# Side-chain choices in a minibinder for a TIGR01244 family protein

The target is a TIGR01244 family protein from Pseudomonadota. Its binding site spans helices and neighboring loops, mixing nonpolar side chains with polar and charged ones.

Target sequence: MKITKLTPNISVGGQMTEPNLAEAAAAGFRSIINNRPDGEAADQPRSQELAAAAERLGLRYWHIPIVSGQLSEEQVEAFREAMSGAEKPALAFCRSGTRSATLWALAASDRLSPNEILQTVAEAGYDLESLRPQLEAKSGKHSSET

Starting sequence of the 72-residue, three-helix binder: QQQQEEAEDAIDLMAAIVALLEQLTPEEQQEANYYFYYYYRRYRRYFTPRQRRIARRARRRHRRLRRRLRRR

The two are predicted to dock like this:
Amino acid sequence: MKITKLTPNISVGGQMTEPNLAEAAAAGFRSIINNRPDGEAADQPRSQELAAAAERLGLRYWHIPIVSGQLSEEQVEAFREAMSGAEKPALAFCRSGTRSATLWALAASDRLSPNEILQTVAEAGYDLESLRPQLEAKSGKHSSET
Amino acid sequence: QQQQEEAEDAIDLMAAIVALLEQLTPEEQQEANYYFYYYYRRYRRYFTPRQRRIARRARRRHRRLRRRLRRR
């Protein structure tokens, strides 16, 4: 299982298996967020099966799939809501972790500056500088209210 | 092998750029367009057949949005 911490409250990684969920529970994770659509690979565990395994392990589970080319504000808000309701620390995953890290970055734009966000994901090994325009646009909408 | 892992990430970033393009000012769109084509040209030789199909779909959507946004 390959995961990387973003903050004390959330880590990201690639595709999880049922044994990986057991490892995550033993490591102290409390919530799982699956950002991968079913059917991307032939050997991919189904979200329903992972949800059942998570329940048996006492883990909270969300499925917020991001289809390539179809990221939306609704998915960013769903991720933000899941994090608000999640027991921490949470583990978010997709194929490689990049979509999960992207969702986190966009969701965090209401609380953190673009530089803080980009440094956080860079320290975890995710180069998201190409999204700076989007992060700046979202940050500007929130800074005037707080 | 490192290039193949980077190609997988590039596909996801290209998709994110396209998905949020309409929310940007024209100047911000130019910067985002630069990154989109940077990833496409840099990594296209490493795409699997499935990734190539995803990248071409993203590129078609990107071109369609650019044409619509320029007409404003």
């Amino acid at each position: 299982m390959k995961i990387t911490k973003l903050t004390p409250n959330i880590s990201v990684g690639g595709q999880m298996t049922e044994p990986n969920l057991a490892e995550a529970a033993a490591a102290g994770f409390r919530s799982i967020i699956n950002n991968r659509p079913d059917g991307e690979a032939a050997d991919q565990p189904r979200s329903q099966e992972l949800a059942a395994a998570a329940e048996r392990l006492g883990l909270r589970y969300w499925h917020i799939p991001i289809v390539s080319g179809q990221l939306s504000e609704e998915q960013v808000e769903a991720f933000r809501e899941a994090m608000s309701g999640a027991e921490k620390p949470a583990l978010a995953f997709c194929r490689s972790g990049t979509r999960s890290a992207t969702l986190w970055a966009l969701a965090a734009s209401d609380r953190l500056s673009p530089n803080e966000i980009l440094q956080t994901v860079a320290e975890a090994g995710y180069d998201l500088e190409s999204l700076r325009p989007q992060l700046e646009a979202k940050s500007g909408k929130h800074s005037s209210e707080t | 092998q490192q290039q193949q892992e980077e190609a997988e990430d590039a596909i996801d970033l290209m998709a994110a750029i396209v998905a949020l393009l309409e929310q940007l000012t024209p100047e911000e769109q130019q910067e985002a367009n630069y990154y989109f084509y940077y990833y496409y040209r840099r990594y296209r030789r490493y795409f699997t057949p499935r990734q190539r199909r995803i990248a071409r779909r993203a590129r078609r959507r990107h071109r369609r949005l650019r044409r619509r946004l320029r007409r404003r």

At the start, binder helix 1 supplies most of the interface. Its Glu8 and Asp12 form salt bridges with target Arg95 and Arg99, and its Leu13 and Leu20 meet target leucines. The following loop and helix 2 lie along target Ser130, Pro133 and Gln134, while helix 3 touches target Ser68.

None of these binders has been made or assayed, so all structures and outcomes are predictions. Each mutant changes the binder and is compared with the template, meaning the best design so far.

## 1. What do tyrosine in place of Leu20 and leucine in place of Glu28 do?

The pair is computed to be unfavorable. In the template, Leu20 of helix 1 rests against target Leu71, Leu106 and Gln134, while Glu28 of helix 2 grazes target Pro133 and Ala137. The mutant cannot be placed reliably, and neither change can be blamed alone.

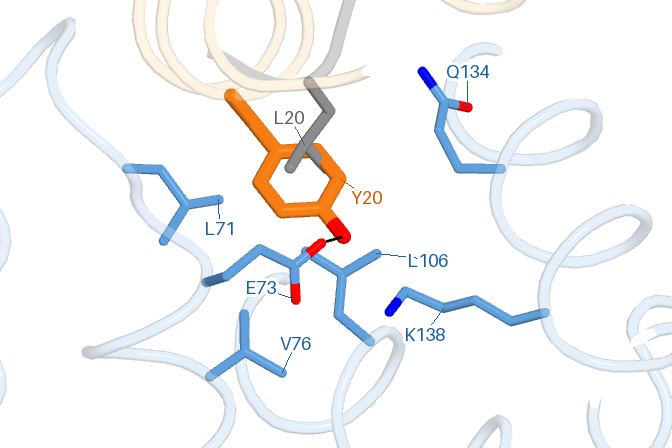
Tyrosine (orange) in place of Leu20 (gray), with target Leu71, Leu106 and Gln134 in blue. Dashes in these pictures mark polar contacts in a single prediction; only those that persist from model to model count as bonds in the text.

## 2. How does serine in place of Leu24 fare?

It ranks worse. Leu24, in the loop after helix 1, lies against target Pro133 and Gln134. The mutant's binding mode is uncertain, but a small polar serine probably cannot cover the proline ring as leucine does.

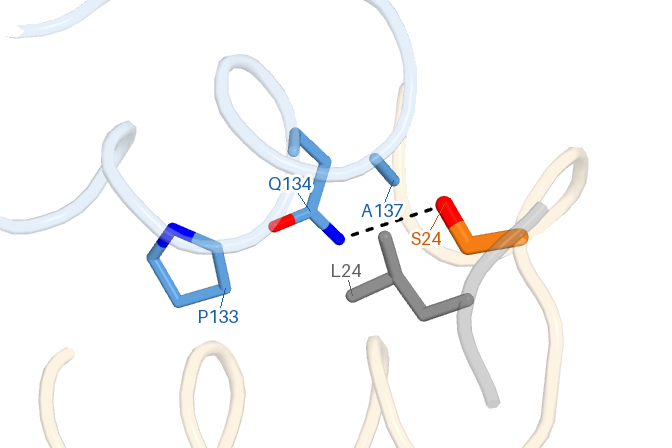
Serine in place of Leu24, with target Pro133, Gln134 and Ala137.

## 3. What about histidine in place of Asp12, with methionine in place of Arg61?

Together they are predicted to destabilize the complex. Asp12 pairs with target Arg99, whereas Arg61 of helix 3 only brushes target Gly69. Losing the salt bridge without compensation is a plausible cost, though no dependable model shows what the new side chains do.

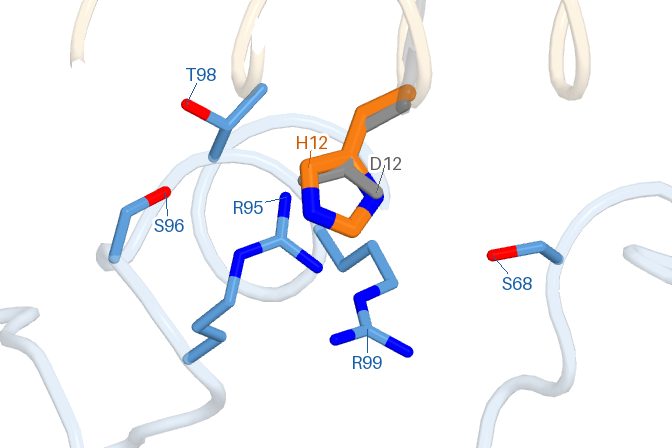
Histidine in place of Asp12, overlaid on the template's pose near target Arg95 and Arg99.

## 4. What comes of serine in place of Asp12 and lysine in place of Arg50?

This mutant ranks worse. Lysine preserves the charge of Arg50, a helix 3 residue at the fringe of target Gly39 and Glu40, but serine cannot form a salt bridge with target Arg99. The changes are not separated, and the mutant's placement is unclear.

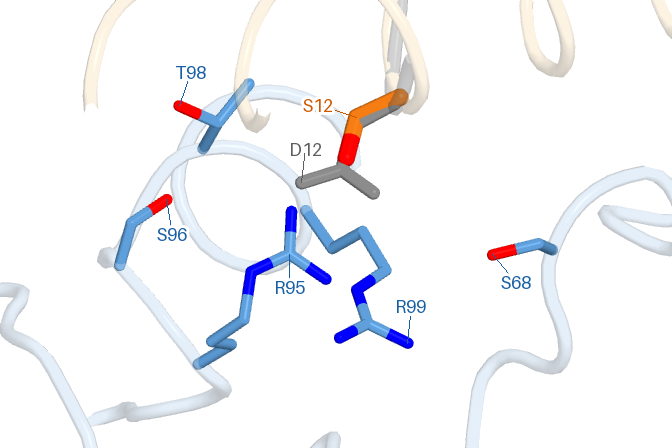
Serine in place of Asp12, overlaid on the template's pose near target Thr98 and Arg99.

## 5. How does alanine in place of Leu13 combine with tyrosine in place of Leu20?

The combination is computed to be unfavorable, and its bound arrangement is uncertain. Alanine removes most of the side chain that meets target Leu131, while tyrosine adds bulk. Either change, or both, could be responsible.

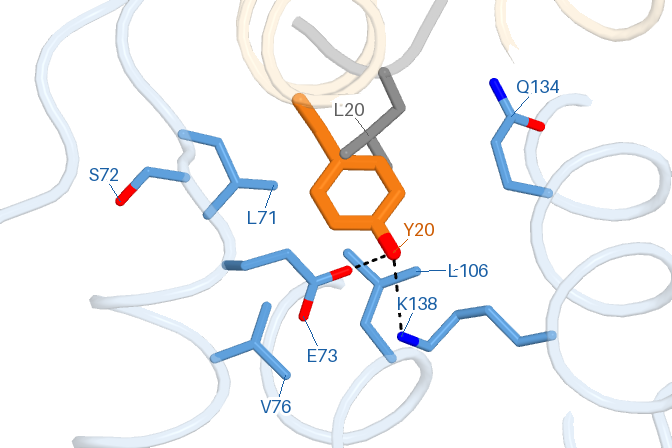
Tyrosine in place of Leu20, with target Leu71, Glu73 and Leu106.

## 6. What is the effect of isoleucine in place of Glu28?

It is predicted to destabilize the complex. Glu28 hardly reaches target Pro133 and Ala137, and the mutant has no trustworthy placement, so the contacts do not explain this result.

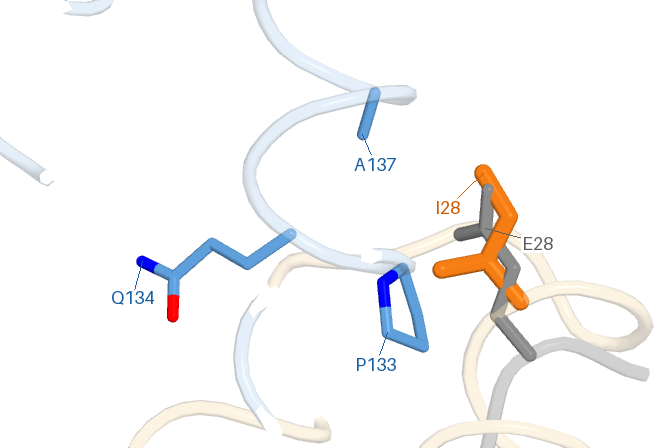
Isoleucine in place of Glu28, with target Pro133, Gln134 and Ala137.

## 7. What happens with histidine in place of Ala16?

The mutant ranks worse. Ala16 of helix 1 lightly touches target Thr102, Leu131 and Gln134. A bulky polar ring may fit poorly in that space, although the modelled complex is too uncertain to show it.

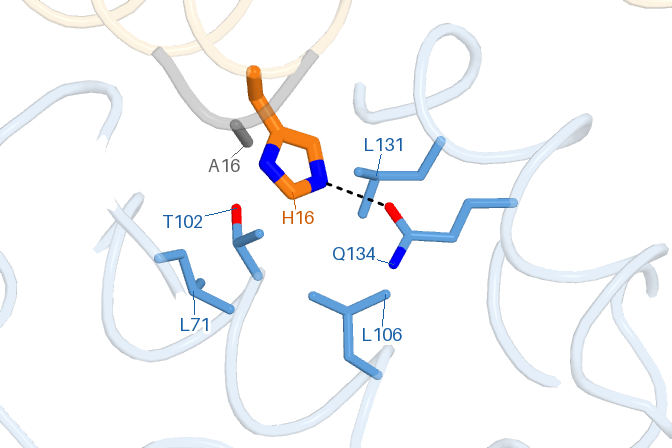
Histidine in place of Ala16, with target Thr102, Leu131 and Gln134.

## 8. How does phenylalanine in place of Asp12 fare?

It is predicted to stabilize the complex, and this mutant becomes the template. The salt bridge disappears, but the ring still lies against target Arg99 and also reaches target Ile66 and Thr102. Broad nonpolar packing apparently repays the lost charge pair, which histidine and serine may be unable to do.

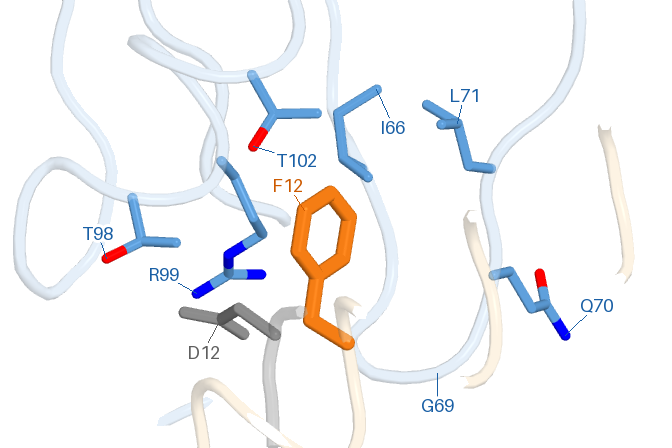
Phenylalanine in place of Asp12, with target Ile66, Arg99 and Thr102.

## 9. What do histidine in place of Ile11 and arginine in place of Phe12 do?

They are computed to be strongly unfavorable, with no reliable bound structure. Ile11 of helix 1 only skims target Ser68. Arginine removes the aromatic ring and would bring positive charge near target Arg99, a plausible penalty, though histidine may contribute too.

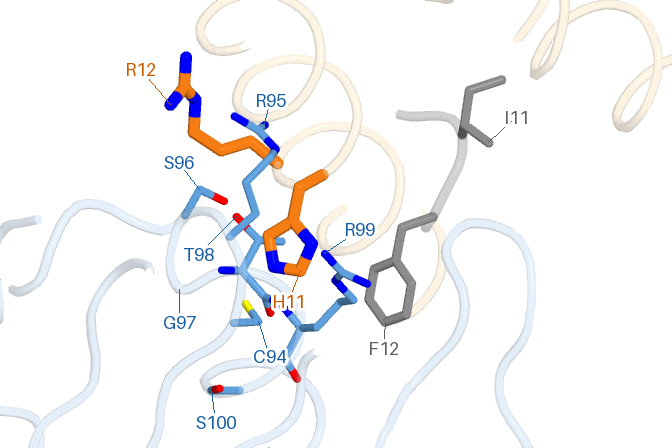
Arginine in place of Phe12 and histidine in place of Ile11, overlaid on the template's pose near target Arg95 and Arg99.

## 10. What about serine in place of Glu28?

This change ranks better and is carried forward. In this template Glu28 sits near target Glu136, so neutral serine, which just grazes target Pro133, may relieve repulsion. Isoleucine also removes the charge yet ranks worse on the earlier template, suggesting that side-chain character or context matters too. Elsewhere, binder Asp9 gains a hydrogen bond to target Ser96, and binder Ala19 loses its packing against target Leu71.

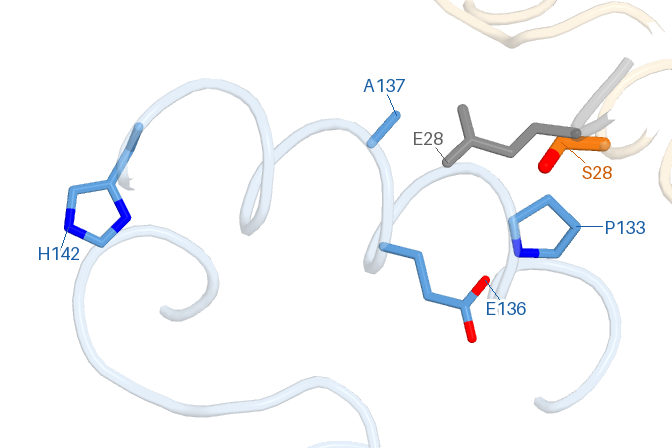
Serine in place of Glu28, with target Pro133 and Glu136.

## 11. What comes of tyrosine in place of Leu20 and glutamine in place of Ser28?

The pair is computed to be favorable, and both changes enter the template. Tyr20 keeps leucine's contacts with target Leu106 and Gln134 and adds packing and a hydrogen bond to target Glu73, which loses its bond to binder Gln23. Gln28 settles against target Pro133. Neither change earns sole credit, and since mutants 1 and 5 also contain Tyr20, the accompanying residues evidently matter.

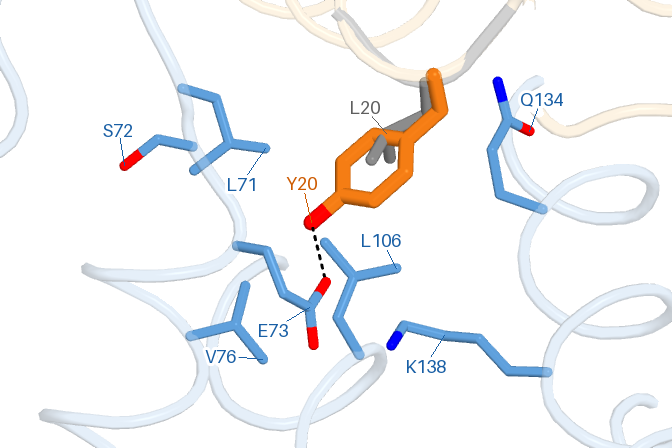
Tyrosine in place of Leu20, with target Glu73, Leu106 and Gln134.

## 12. How does leucine in place of Ala16 combine with valine in place of Leu24?

The mutant ranks worse. Leu16 reaches target Leu71, Leu106 and Leu131, but binder Leu13 loses its hold on that last residue. Val24 keeps target Pro133 and lets go of target Gln134. The new packing may not repay what is lost.

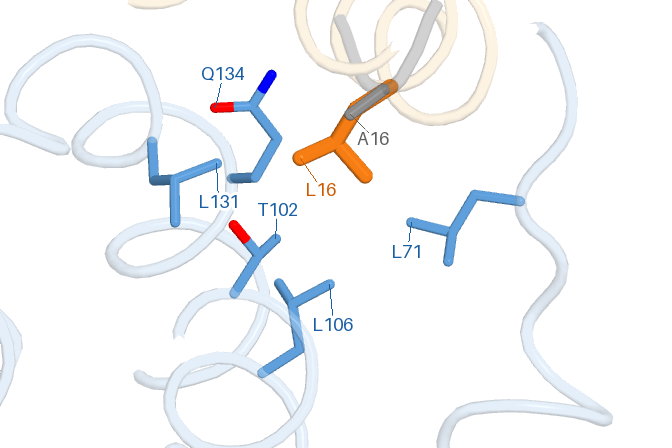
Leucine in place of Ala16, with target Leu71, Leu106 and Leu131.

## 13. What happens with isoleucine in place of Tyr20 and leucine in place of Tyr35?

They are predicted to destabilize the complex greatly. Tyr20 hydrogen-bonds to target Glu73, and Tyr35 of helix 2 covers target Glu129 and Ser130. Both replacements lack the ring and hydroxyl that may suit these polar surfaces, but their new contacts and separate costs are unknown.

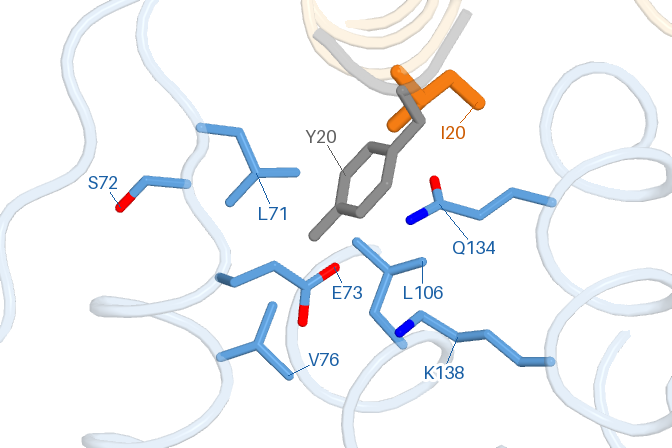
Isoleucine in place of Tyr20, with target Glu73, Leu106 and Gln134.

## 14. How does serine in place of Leu24 fare on this template?

It is computed to be unfavorable. Leucine's packing against target Pro133 and Gln134 gives way to glancing contact with target Pro133 and Ala137. Binder Ile17 gains a backbone hydrogen bond to target Gln134, and binder Tyr20 and Gln23 reach target Lys138 and Lys141, apparently without making up the loss.

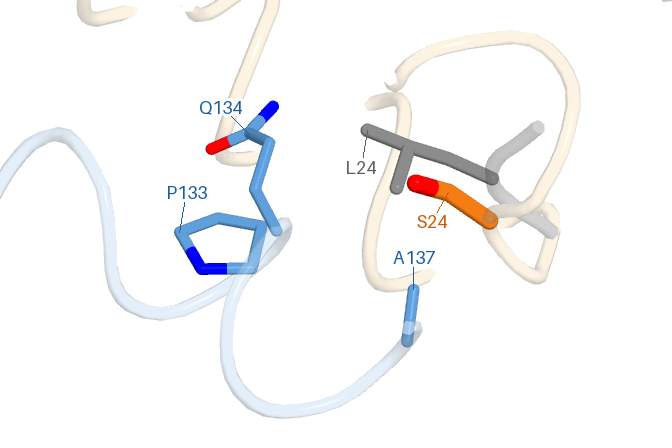
Serine in place of Leu24, beside target Pro133, Gln134 and Ala137.

## 15. What is the effect of tyrosine in place of Ala32?

The mutant ranks far worse. Ala32 of helix 2 sits just within reach of target Pro133 and Gln134. There is probably no room for a large ring, though no reliable structure confirms a clash.

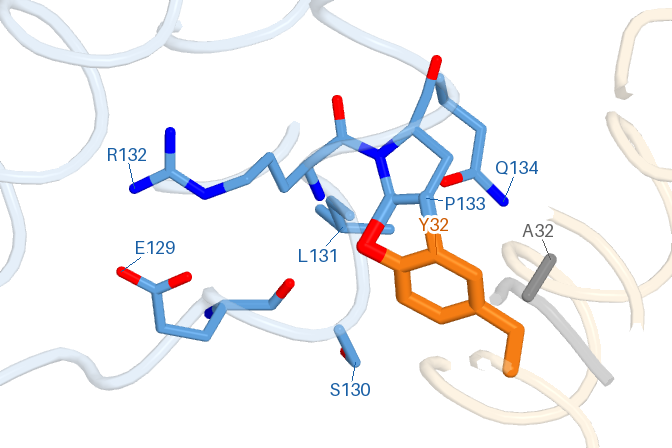
Tyrosine in place of Ala32, with target Ser130, Pro133 and Gln134.

## 16. What does valine in place of Ile17 do?

It ranks about the same, and the template stays. Ile17 of helix 1 brushes target Ser130 and Gln134, valine only the latter. Binder Ala15 gains packing against target Gln70, while binder Leu13 and Gln28 lose theirs against target Leu131 and Pro133.

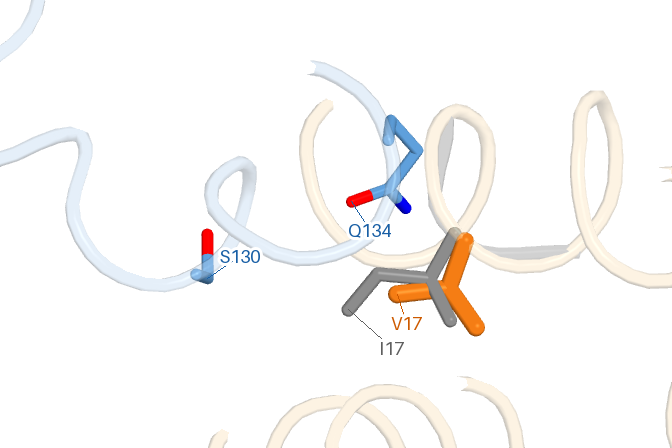
Valine in place of Ile17, with target Ser130 and Gln134.

## 17. What about serine in place of Asp9, with leucine in place of Ile17?

This pair is computed to be strongly unfavorable. In helix 1, Ser9 keeps the hydrogen bond to target Thr98 but not the one to target Ser96. Leu17 meets target Leu131, and binder Tyr35 slips off target Glu129. The lost bond may matter, but neither change is isolated.

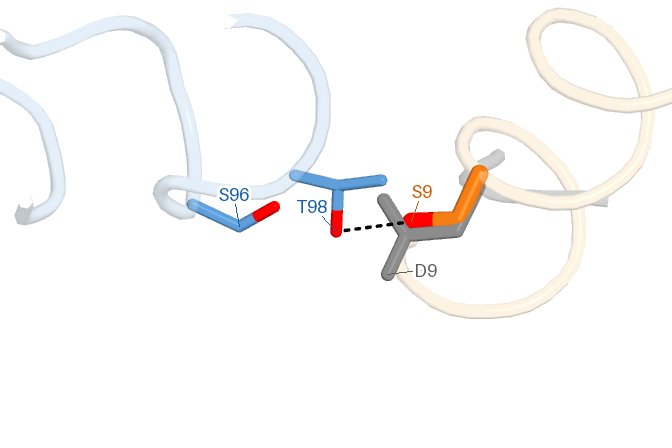
Serine in place of Asp9, with target Ser96 and Thr98.

## 18. What comes of asparagine in place of Ala15?

It ranks far worse. Like alanine, Asn15 of helix 1 rests against target Gly69, and it adds a hydrogen bond to that residue's backbone. However, binder Leu24 loses its packing against target Gln134. The larger side chain may shift the binder, though the contacts hardly explain so large a drop.

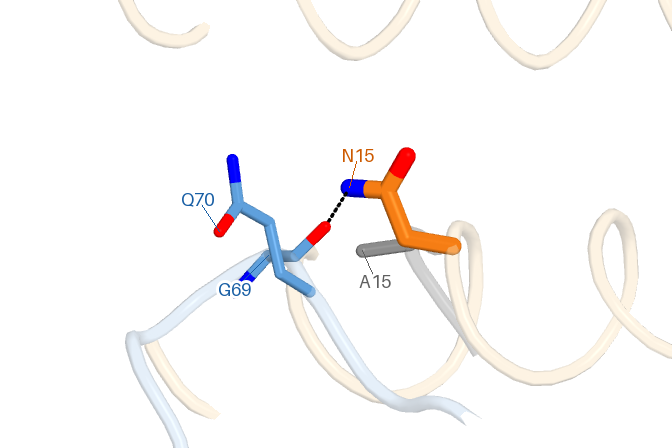
Asparagine in place of Ala15, with target Gly69 and Gln70.

## 19. What do leucine in place of Glu31 and leucine in place of Ala58 do?

Together they are predicted to stabilize the complex, and both are kept. Leu31 of helix 2 retains contact with target Pro133 while removing a negative charge near target Glu136. Leu58 of helix 3 reaches target Gly69, where alanine has no steady contact, and binder Ala15 gains packing against target Gln70. Reduced repulsion, added packing or both could be responsible.

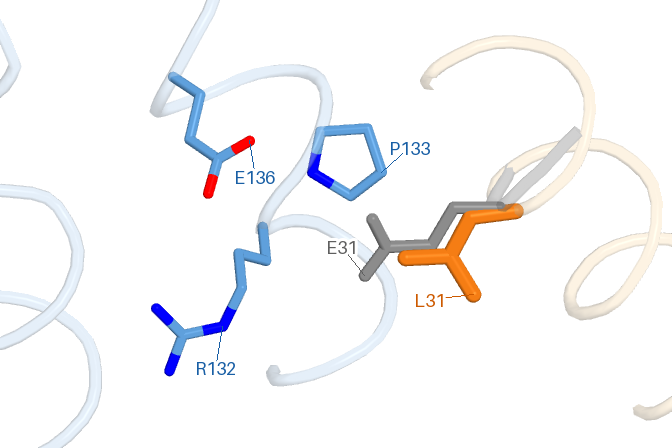
Leucine in place of Glu31, with target Arg132, Pro133 and Glu136.

## What this target wants from a binder

Mutant 19 is the best design overall. Carrying Phe12, Tyr20, Gln28, Leu31 and Leu58, it ranks far better than the start and has a confidently predicted interface.

Final sequence: QQQQEEAEDAIFLMAAIVAYLEQLTPEQQQLANYYFYYYYRRYRRYFTPRQRRIARRLRRRHRRLRRRLRRR

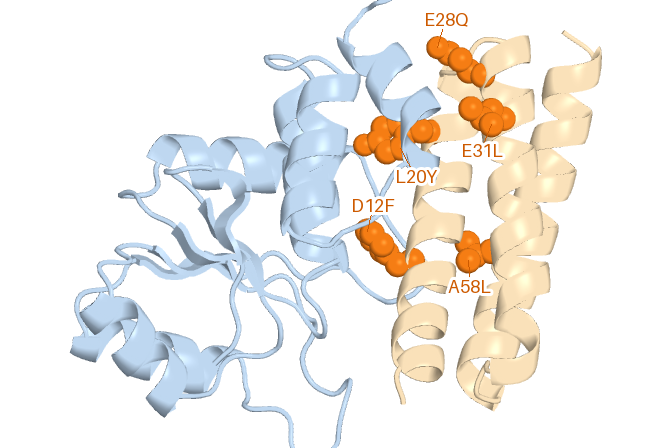
The final complex, with the target pale blue, the binder pale orange and side chains that differ from the start as orange spheres.

Along binder helix 1, the predictions favor acidic residues first: Glu8 pairs with target Arg95 and Arg99, and Asp9 hydrogen-bonds to target Ser96 and Thr98. Nonpolar packing follows, with aromatic Phe12 against target Ile66, Leu71, Arg99 and Thr102, and binder Leu13 against target Leu131. Binder Tyr20 combines packing with a hydrogen bond to target Glu73.

Around target Pro133, they favor leucine at binder position 24 and uncharged Gln28 and Leu31. Binder Tyr35 and Tyr39 cover target Ser130, while binder Ile54 and Leu58 meet target Ser68 and Gly69.

The predictions argue against enlarging the binder's alanines at 15, 16 and 32, shrinking its Leu24, or placing negative charge near target Glu136. An added contact is best judged together with whatever it displaces.